# Fitting a minibinder to the molybdopterin synthase catalytic subunit

How do you cover an oily surface that has charges all around it? That was the problem at this site on the catalytic subunit of molybdopterin synthase, where aromatic and aliphatic side chains lay among lysines, glutamates and backbone groups that needed hydrogen-bond partners. Every structure and outcome here is a model's prediction, plausible but never measured.

The target sequence: MKKIFLEGAIPSEFIADSIAKHQSKHSIGAHNIFLGQVRADEVDGKKVSAIEFTAYEEMALEKAHEIREAAFEKFDLTCLHIYHSLGNVAVGGVCIFVFVSAPRRKQVYEATEWLVNQVKTEVPIFGKEIFENEESQWKVNS

The starting binder, 64 residues long: ERKWKVLVFKLVKGAKEPKVELDGDRLHIEFEDGTEVDLTLEPNEVYIIKTKDFIVFAMQEINY

Predicted complex (target, then binder):
Amino acid sequence: MKKIFLEGAIPSEFIADSIAKHQSKHSIGAHNIFLGQVRADEVDGKKVSAIEFTAYEEMALEKAHEIREAAFEKFDLTCLHIYHSLGNVAVGGVCIFVFVSAPRRKQVYEATEWLVNQVKTEVPIFGKEIFENEESQWKVNS
Amino acid sequence: ERKWKVLVFKLVKGAKEPKVELDGDRLHIEFEDGTEVDLTLEPNEVYIIKTKDFIVFAMQEINY
């Protein structure tokens, strides 16, 4: 069963490395990447500073596998990767990374949209909003 | 502003899906055996309802 979870924000270098790993696959004509980022939303007068992600992991992995298999049946894809954060991701941090590759662009556009929608609607991943602490904290300079 | 979602996972093949009604933060579920669940959903809470036939999750939508 393919792992999809990463602890904390997805680092930019992880994304760059993923792109580089696909350069040897010369039948690919197009990639598409979706990055979901934690927004600084204001909710009930409070500003979000982070989201704590959890999942019902065994079931989430099963469902993600099913979604991946369905995507290969529906679309002419070469590669497909889905990554989602667990744990604390601060505002601005990337929390979902979907990477789709195919011979031509139409398939990657359609597949990416479909995949992101499937993950959002079918996978038991949960987000708990953490709000800014307005209390000041003294820092001891060394 | 807040949007809620409900996921229903079937544990037993052939089980009839429960009737799920979601009106804002009010969740009503009727299972085939007559069991009813009424919840007023709270922000940042995840609700897990396990039966022999289903696991049901109710939660906020993630805002990405």

Each candidate was built from the running best and compared with it.

## Ile55Leu/Phe57Ala/Tyr64His

We began with the binder's sixth strand and tail. Ile55 touched target Tyr56, and Phe57 lay against target Tyr56, Met59, Pro124 and Phe126. The terminal Tyr64 met target Cys95 and Ile96 and hydrogen-bonded to His84 and Lys120.

Predicted affinity was lower, and the starting design stayed. The model found no reliable placement for this candidate. Losing aromatic surface may have hurt, though no single edit could be blamed.

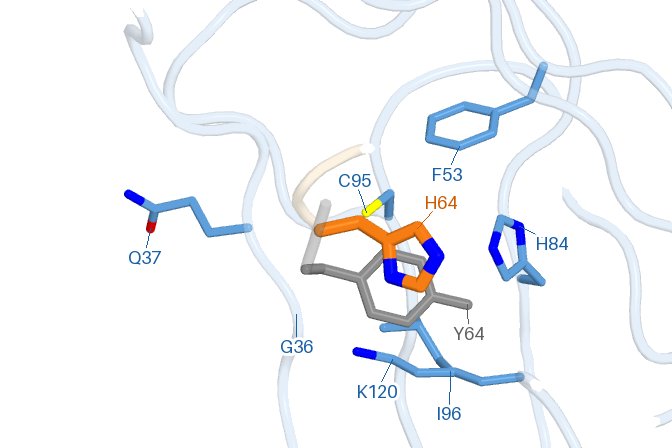
Tyr64His near target His84, Cys95 and Ile96, with the old side chain gray, the new one orange and target residues blue. The close-ups each come from a single predicted structure, whose polar contacts are dashed; the discussion ignores those that don't recur across predictions.

## Glu61Met

Next came Glu61, in the binder's tail, which had no lasting contact with the target.

This candidate performed better in the prediction and became the running best. Met61 settled against target Lys120 and Thr121, probably because methionine can pack on their carbon atoms without burying a charge. The pose also shifted: binder Tyr64 reached target Phe34, while binder Phe57 left Pro124 and Phe126.

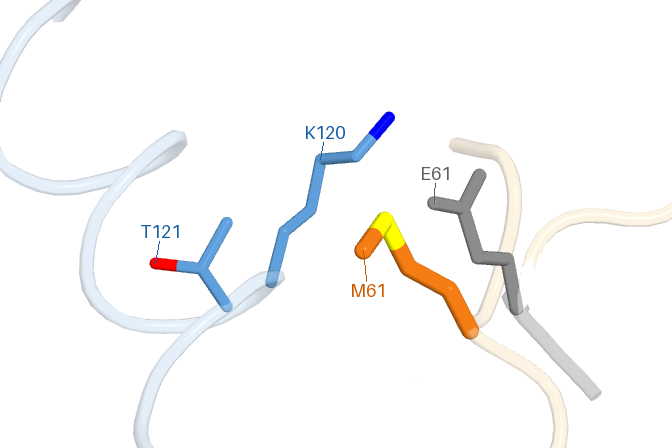
Glu61Met beside target Lys120 and Thr121.

## Phe9Val

In the binder's first strand, Phe9 rested on target Met59 and Pro124.

With valine there, the binder was predicted to bind worse, and we kept the phenylalanine. Val9 held on to target Met59 but lost Pro124. Presumably it was too short to span the two.

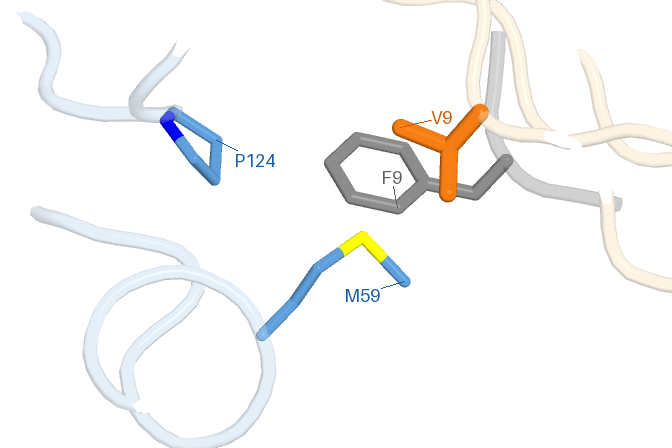
Phe9Val with target Met59 and Pro124.

## Ile62His

Back in the tail, Ile62 nestled against target Phe53 and Ile125.

Put histidine there, and computed binding fell sharply, so the edit was dropped. His62 kept target Phe53 and hydrogen-bonded to the Gly127 backbone, but gave up Ile125. A new hydrogen bond apparently could not pay for placing a polar ring in an oily spot.

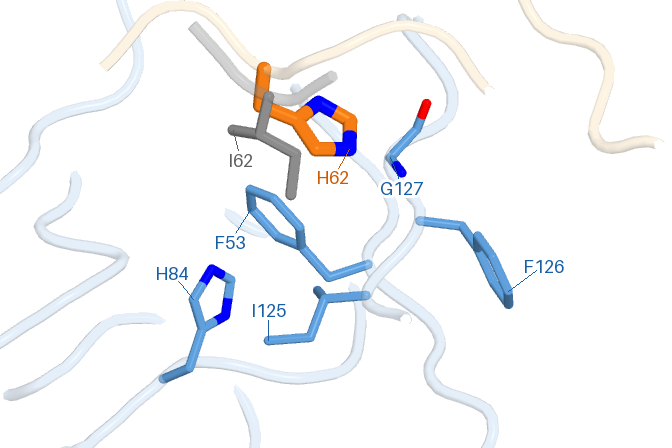
Ile62His among target Phe53, Ile125 and Gly127.

## Arg26Lys/Leu27Val/Asn63Lys

Arg26 and Leu27, in the binder's third strand, had no stable target contacts. In the tail, the backbone of Asn63 hydrogen-bonded to target Arg39.

This form was predicted to grip more tightly, and all three edits were carried forward. Lys26 and Val27 still made no steady contact, and binder Lys63 only grazed target Arg39, Asp41 and Lys120. Elsewhere, binder Asn44 gained a hydrogen bond to target Glu129, and binder Gln60 engaged Phe126 and Gly127. The benefit may have been indirect.

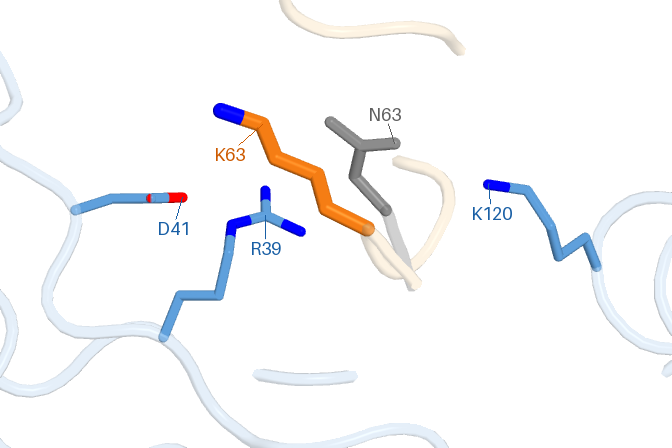
Asn63Lys near target Arg39, Asp41 and Lys120.

## Leu7Ile/Phe9Ile/Phe57Met

These edits all exchanged one hydrophobic strand residue for another. Binder Leu7 had touched target Glu122 and Pro124, Phe9 target Met59 and Pro124, and Phe57 target Tyr56 and Met59.

The candidate's modelled binding fell far short of the running best, and it was discarded. Ile7 added target Val123, Ile9 lost Pro124, and Met57 traded target Met59 for Pro124. Shape seemed to matter as well as oiliness.

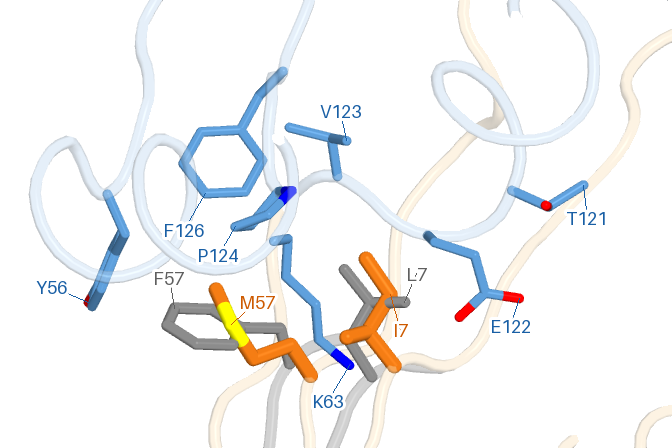
Leu7Ile/Phe57Met near target Tyr56, Glu122, Val123 and Pro124.

## Phe9Met/Glu45Phe/Phe57Tyr

Here the binder's Phe9 and Phe57, which shared target Met59, changed along with Glu45, a loop residue that only brushed target Phe126.

Predicted affinity was lower, and nothing was kept. Met9 swapped target Pro124 for Glu58, Phe45 still only skimmed Phe126, and Tyr57 retained its predecessor's partners. The added ring apparently found little to cover, while position 9 again lost the proline.

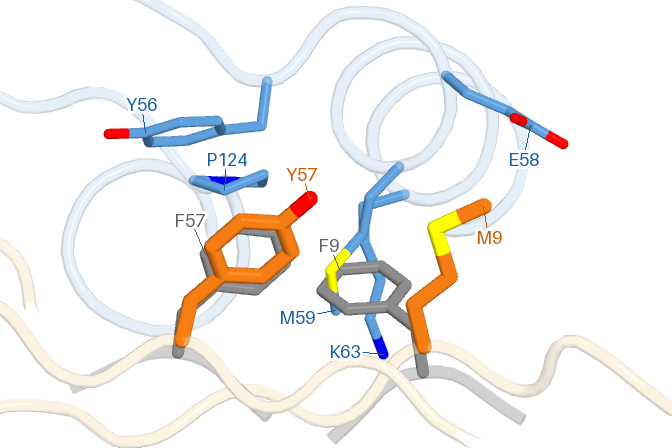
Phe9Met/Phe57Tyr near target Tyr56, Glu58, Met59 and Pro124.

## Lys5Leu

Lys5, in the binder's first strand, leaned on target Thr121 and hydrogen-bonded to the backbone of Lys120 and Val123.

This candidate performed worse in the model, so lysine stayed. Leu5 still touched target Thr121, but a hydrocarbon side chain cannot donate hydrogen bonds. Their loss was a likely cost in this setting, although packing around target Tyr56 also changed.

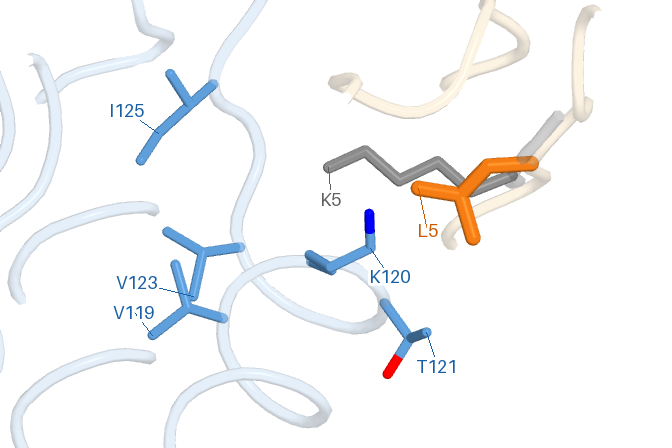
Lys5Leu beside target Lys120, Thr121 and Val123.

## Lys50Glu

Now consider a charge reversal in the binder's fifth strand. Lys50 had originally hydrogen-bonded to target Tyr56, but had no regular partner in the running best.

The binder was expected to bind about as well as before, and the edit was not adopted. Glu50 found no partner either, which probably explained the indifference.

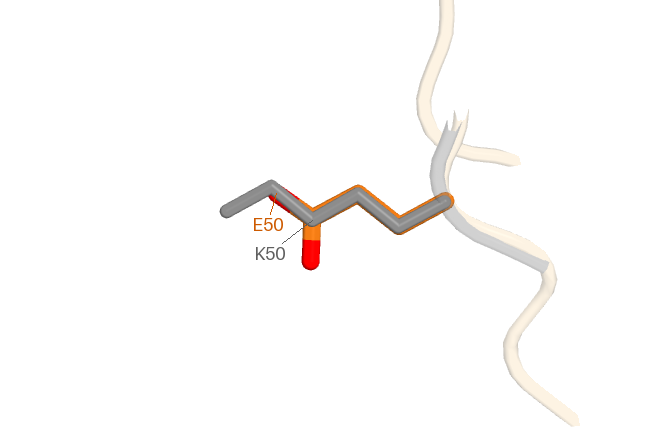
Lys50Glu, with no target residue close enough to be drawn.

## Arg2His/Leu7Gln/Ile55Leu/Gln60Gly

Binder Arg2, in the opening loop, formed a salt bridge with target Glu129. Along the strands, Leu7 touched target Glu122 and Pro124, Ile55 target Met59, and Gln60 target Phe126 and Gly127.

With these edits, predicted binding dropped steeply, and all were rejected. No trustworthy pose emerged. Giving up a positive charge and nonpolar surface together may have been too much, but the causes could not be separated.

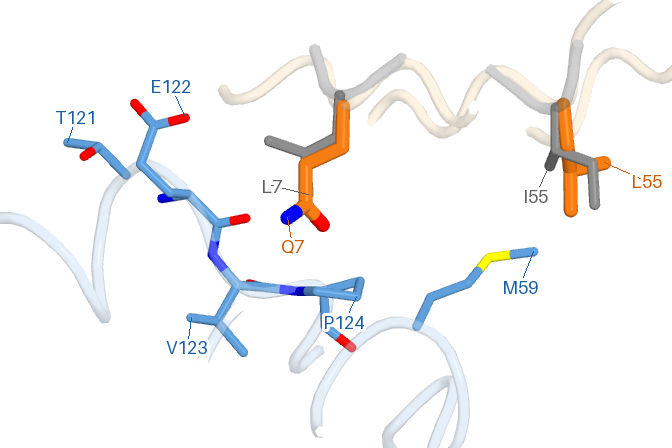
Leu7Gln/Ile55Leu near target Met59, Glu122 and Pro124, with the candidate laid onto the earlier design's pose.

## Phe9Leu

We returned to binder Phe9 and its seat on target Met59 and Pro124.

The leucine form had a far weaker predicted grip and was set aside. Leu9 touched target Met59 and Lys63 but missed Pro124. Leucine is larger than valine, so bulk alone seemed insufficient; the flat ring's reach probably mattered.

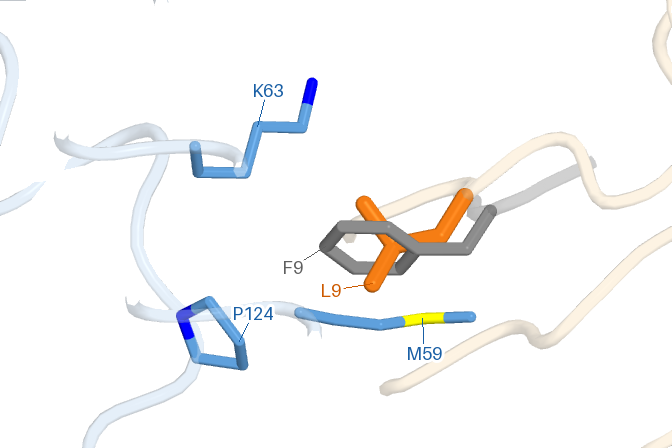
Phe9Leu with target Met59, Lys63 and Pro124.

## Leu7Met/Phe9Asn/Lys63Arg/Tyr64Asn

Binder Leu7 and Phe9 shared target Pro124. In the tail, the binder's Lys63 lightly touched target Arg39, Asp41 and Lys120, while Tyr64 sat among target Phe34, His84, Ile96, Val116 and Lys120.

Computed binding badly underperformed the running best, which stayed. Met7 added target Val123, Asn9 lost Pro124, and Arg63 brought its positive charge near target Arg39. Asn64 touched target Gly36 and hydrogen-bonded to Lys120, but abandoned the tyrosine's pocket. Lost aromatic packing and repulsion could both have contributed.

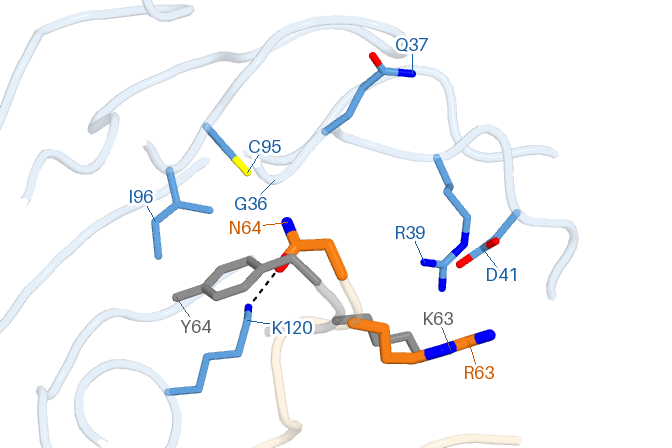
Lys63Arg/Tyr64Asn near target Gly36, Arg39, Ile96 and Lys120.

## Lys5Arg/Val46Phe/Lys63Arg

This candidate enlarged three binder residues: Lys5, bonded to the target backbone; Val46, a loop residue on target Tyr56 and Phe126; and the loosely engaged Lys63.

Predicted affinity was far lower, and none was retained. Yet Arg5 added a hydrogen bond to target Ile125, and Arg63 formed salt bridges with Asp41 and Glu129. On the other hand, Arg63 approached the like-charged target Arg39, and Phe46 lost Tyr56. The contacts did not clearly explain so large a drop.

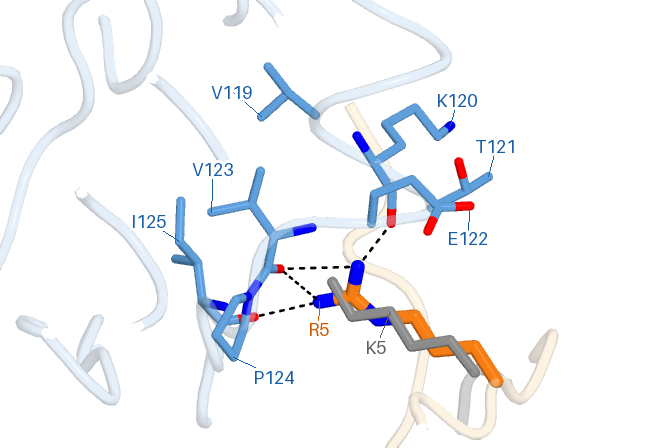
Lys5Arg beside target Lys120, Val123 and Ile125.

## Lys5His/Leu7Met/Phe57Tyr/Met59Leu

In the binder's first strand, Lys5 bonded to target Lys120 and Val123, and Leu7 touched Glu122 and Pro124. In its sixth, Phe57 and Met59 shared target Tyr56, with the methionine also covering Pro124 and Phe126.

This candidate performed far worse in the prediction and went no further. His5 bonded to target Thr121 instead, Met7 spread along Thr121 to Pro124, and Tyr57 exchanged target Met59 for Pro124. Leu59 merely grazed target Ile125, suggesting that methionine's flexible reach was missed.

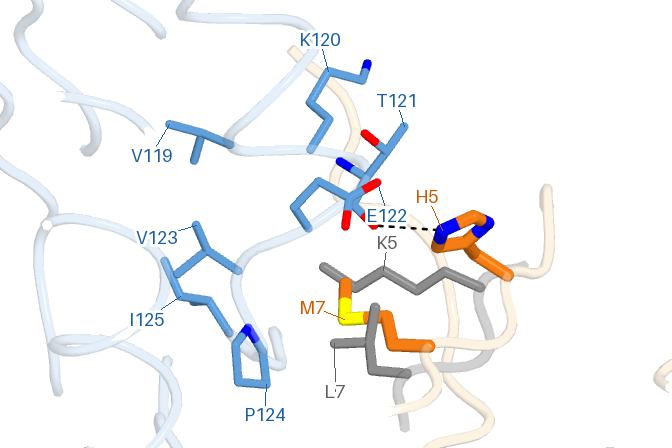
Lys5His/Leu7Met along target Lys120 to Pro124.

## Phe9Tyr/Lys10Pro/Val46Pro/Phe57Leu

Binder Phe9 spanned target Met59 and Pro124, while its neighbour Lys10 had no steady partner. Val46 touched target Tyr56 and Phe126, and Phe57 target Tyr56 and Met59.

The binder ended up with much poorer predicted binding, so the running best stood. Tyr9 hydrogen-bonded to target Glu62 but left Pro124, Pro46 lost Tyr56, and Leu57 traded target Met59 for Pro124. Pro10 found no partner and, lacking a backbone NH, may have disturbed its strand.

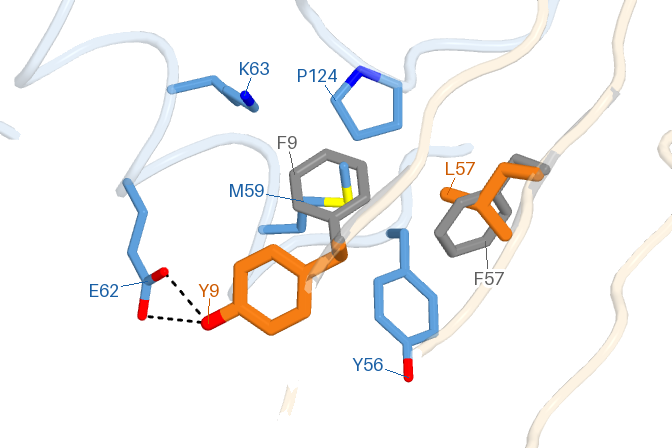
Phe9Tyr/Phe57Leu near target Tyr56, Met59, Glu62 and Pro124.

## Lys3Glu/Lys5Leu/Gln60Glu/Ile62Leu

Binder Lys3, in the opening loop, had no steady contact, and Lys5 bonded to the target backbone. Gln60 engaged target Phe126 and Gly127. Ile62 touched target Phe53 and Ile125, with its backbone bonded to Lys120.

With these edits, predicted binding went up, giving a new running best. Leu62 kept the isoleucine's contacts and added target Phe126, while binder Phe57 regained Pro124 and Phe126. Glu3 brushed target Lys120, Leu5 kept only Thr121, and Glu60 sat near the like-charged Glu129. Improved packing may have outweighed the costs, but no edit could be credited individually. Notice that Lys5Leu, unfavorable alone, was part of this gain.

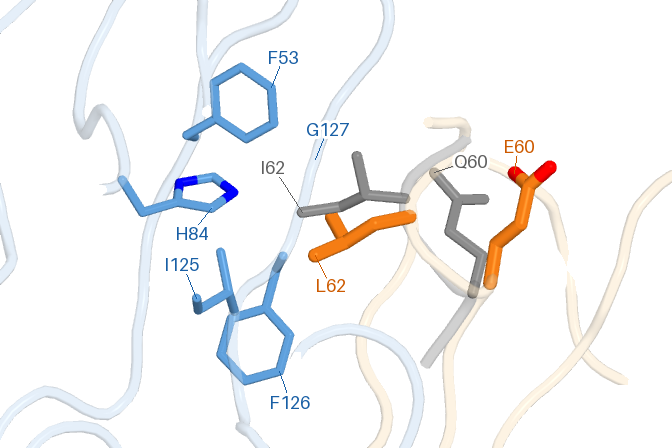
Gln60Glu/Ile62Leu near target Phe53, Ile125, Phe126 and Gly127.

## What the predictions favored

That candidate was the best overall, with a confidently modelled interface and far better predicted binding than the start. It carried Lys3Glu/Lys5Leu/Arg26Lys/Leu27Val/Gln60Glu/Glu61Met/Ile62Leu/Asn63Lys.

Its sequence: EREWLVLVFKLVKGAKEPKVELDGDKVHIEFEDGTEVDLTLEPNEVYIIKTKDFIVFAMEMLKY

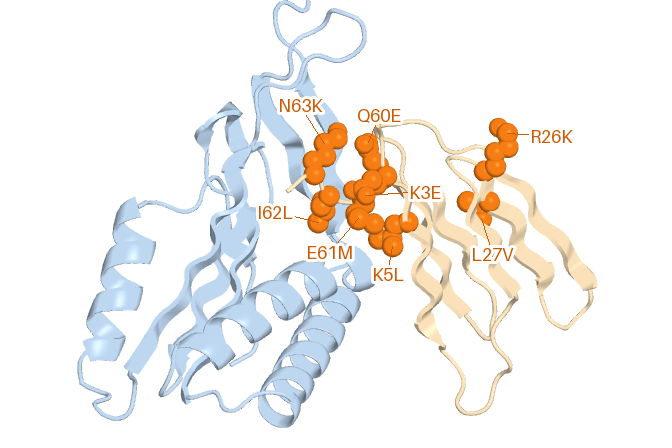
The final complex, with the target pale blue, the binder pale orange and the changed side chains as orange spheres.

So what did this target want? The predictions favored a well-fitted nonpolar face, with phenylalanine at binder position 9 spanning target Met59 and Pro124. Every replacement there lost the proline. Binder Leu7, Val46, Ile55, Phe57 and Met59 completed that face, although they were tested only in combinations.

In the binder's tail, the predictions favored methionine at 61 against target Lys120, an aliphatic residue at 62 against Phe53 and Ile125, and tyrosine at 64 among Phe34, His84 and Ile96. Binder Arg2, Asn44 and Lys63 supplied polar partners for target Glu129, while the value of the binder's Lys5 depended on context.

They disfavored smaller side chains at binder position 9 and a polar ring at 62, and, less certainly, arginine at 63 beside target Arg39. Above all, they argued against giving up close nonpolar packing to gain a hydrogen bond.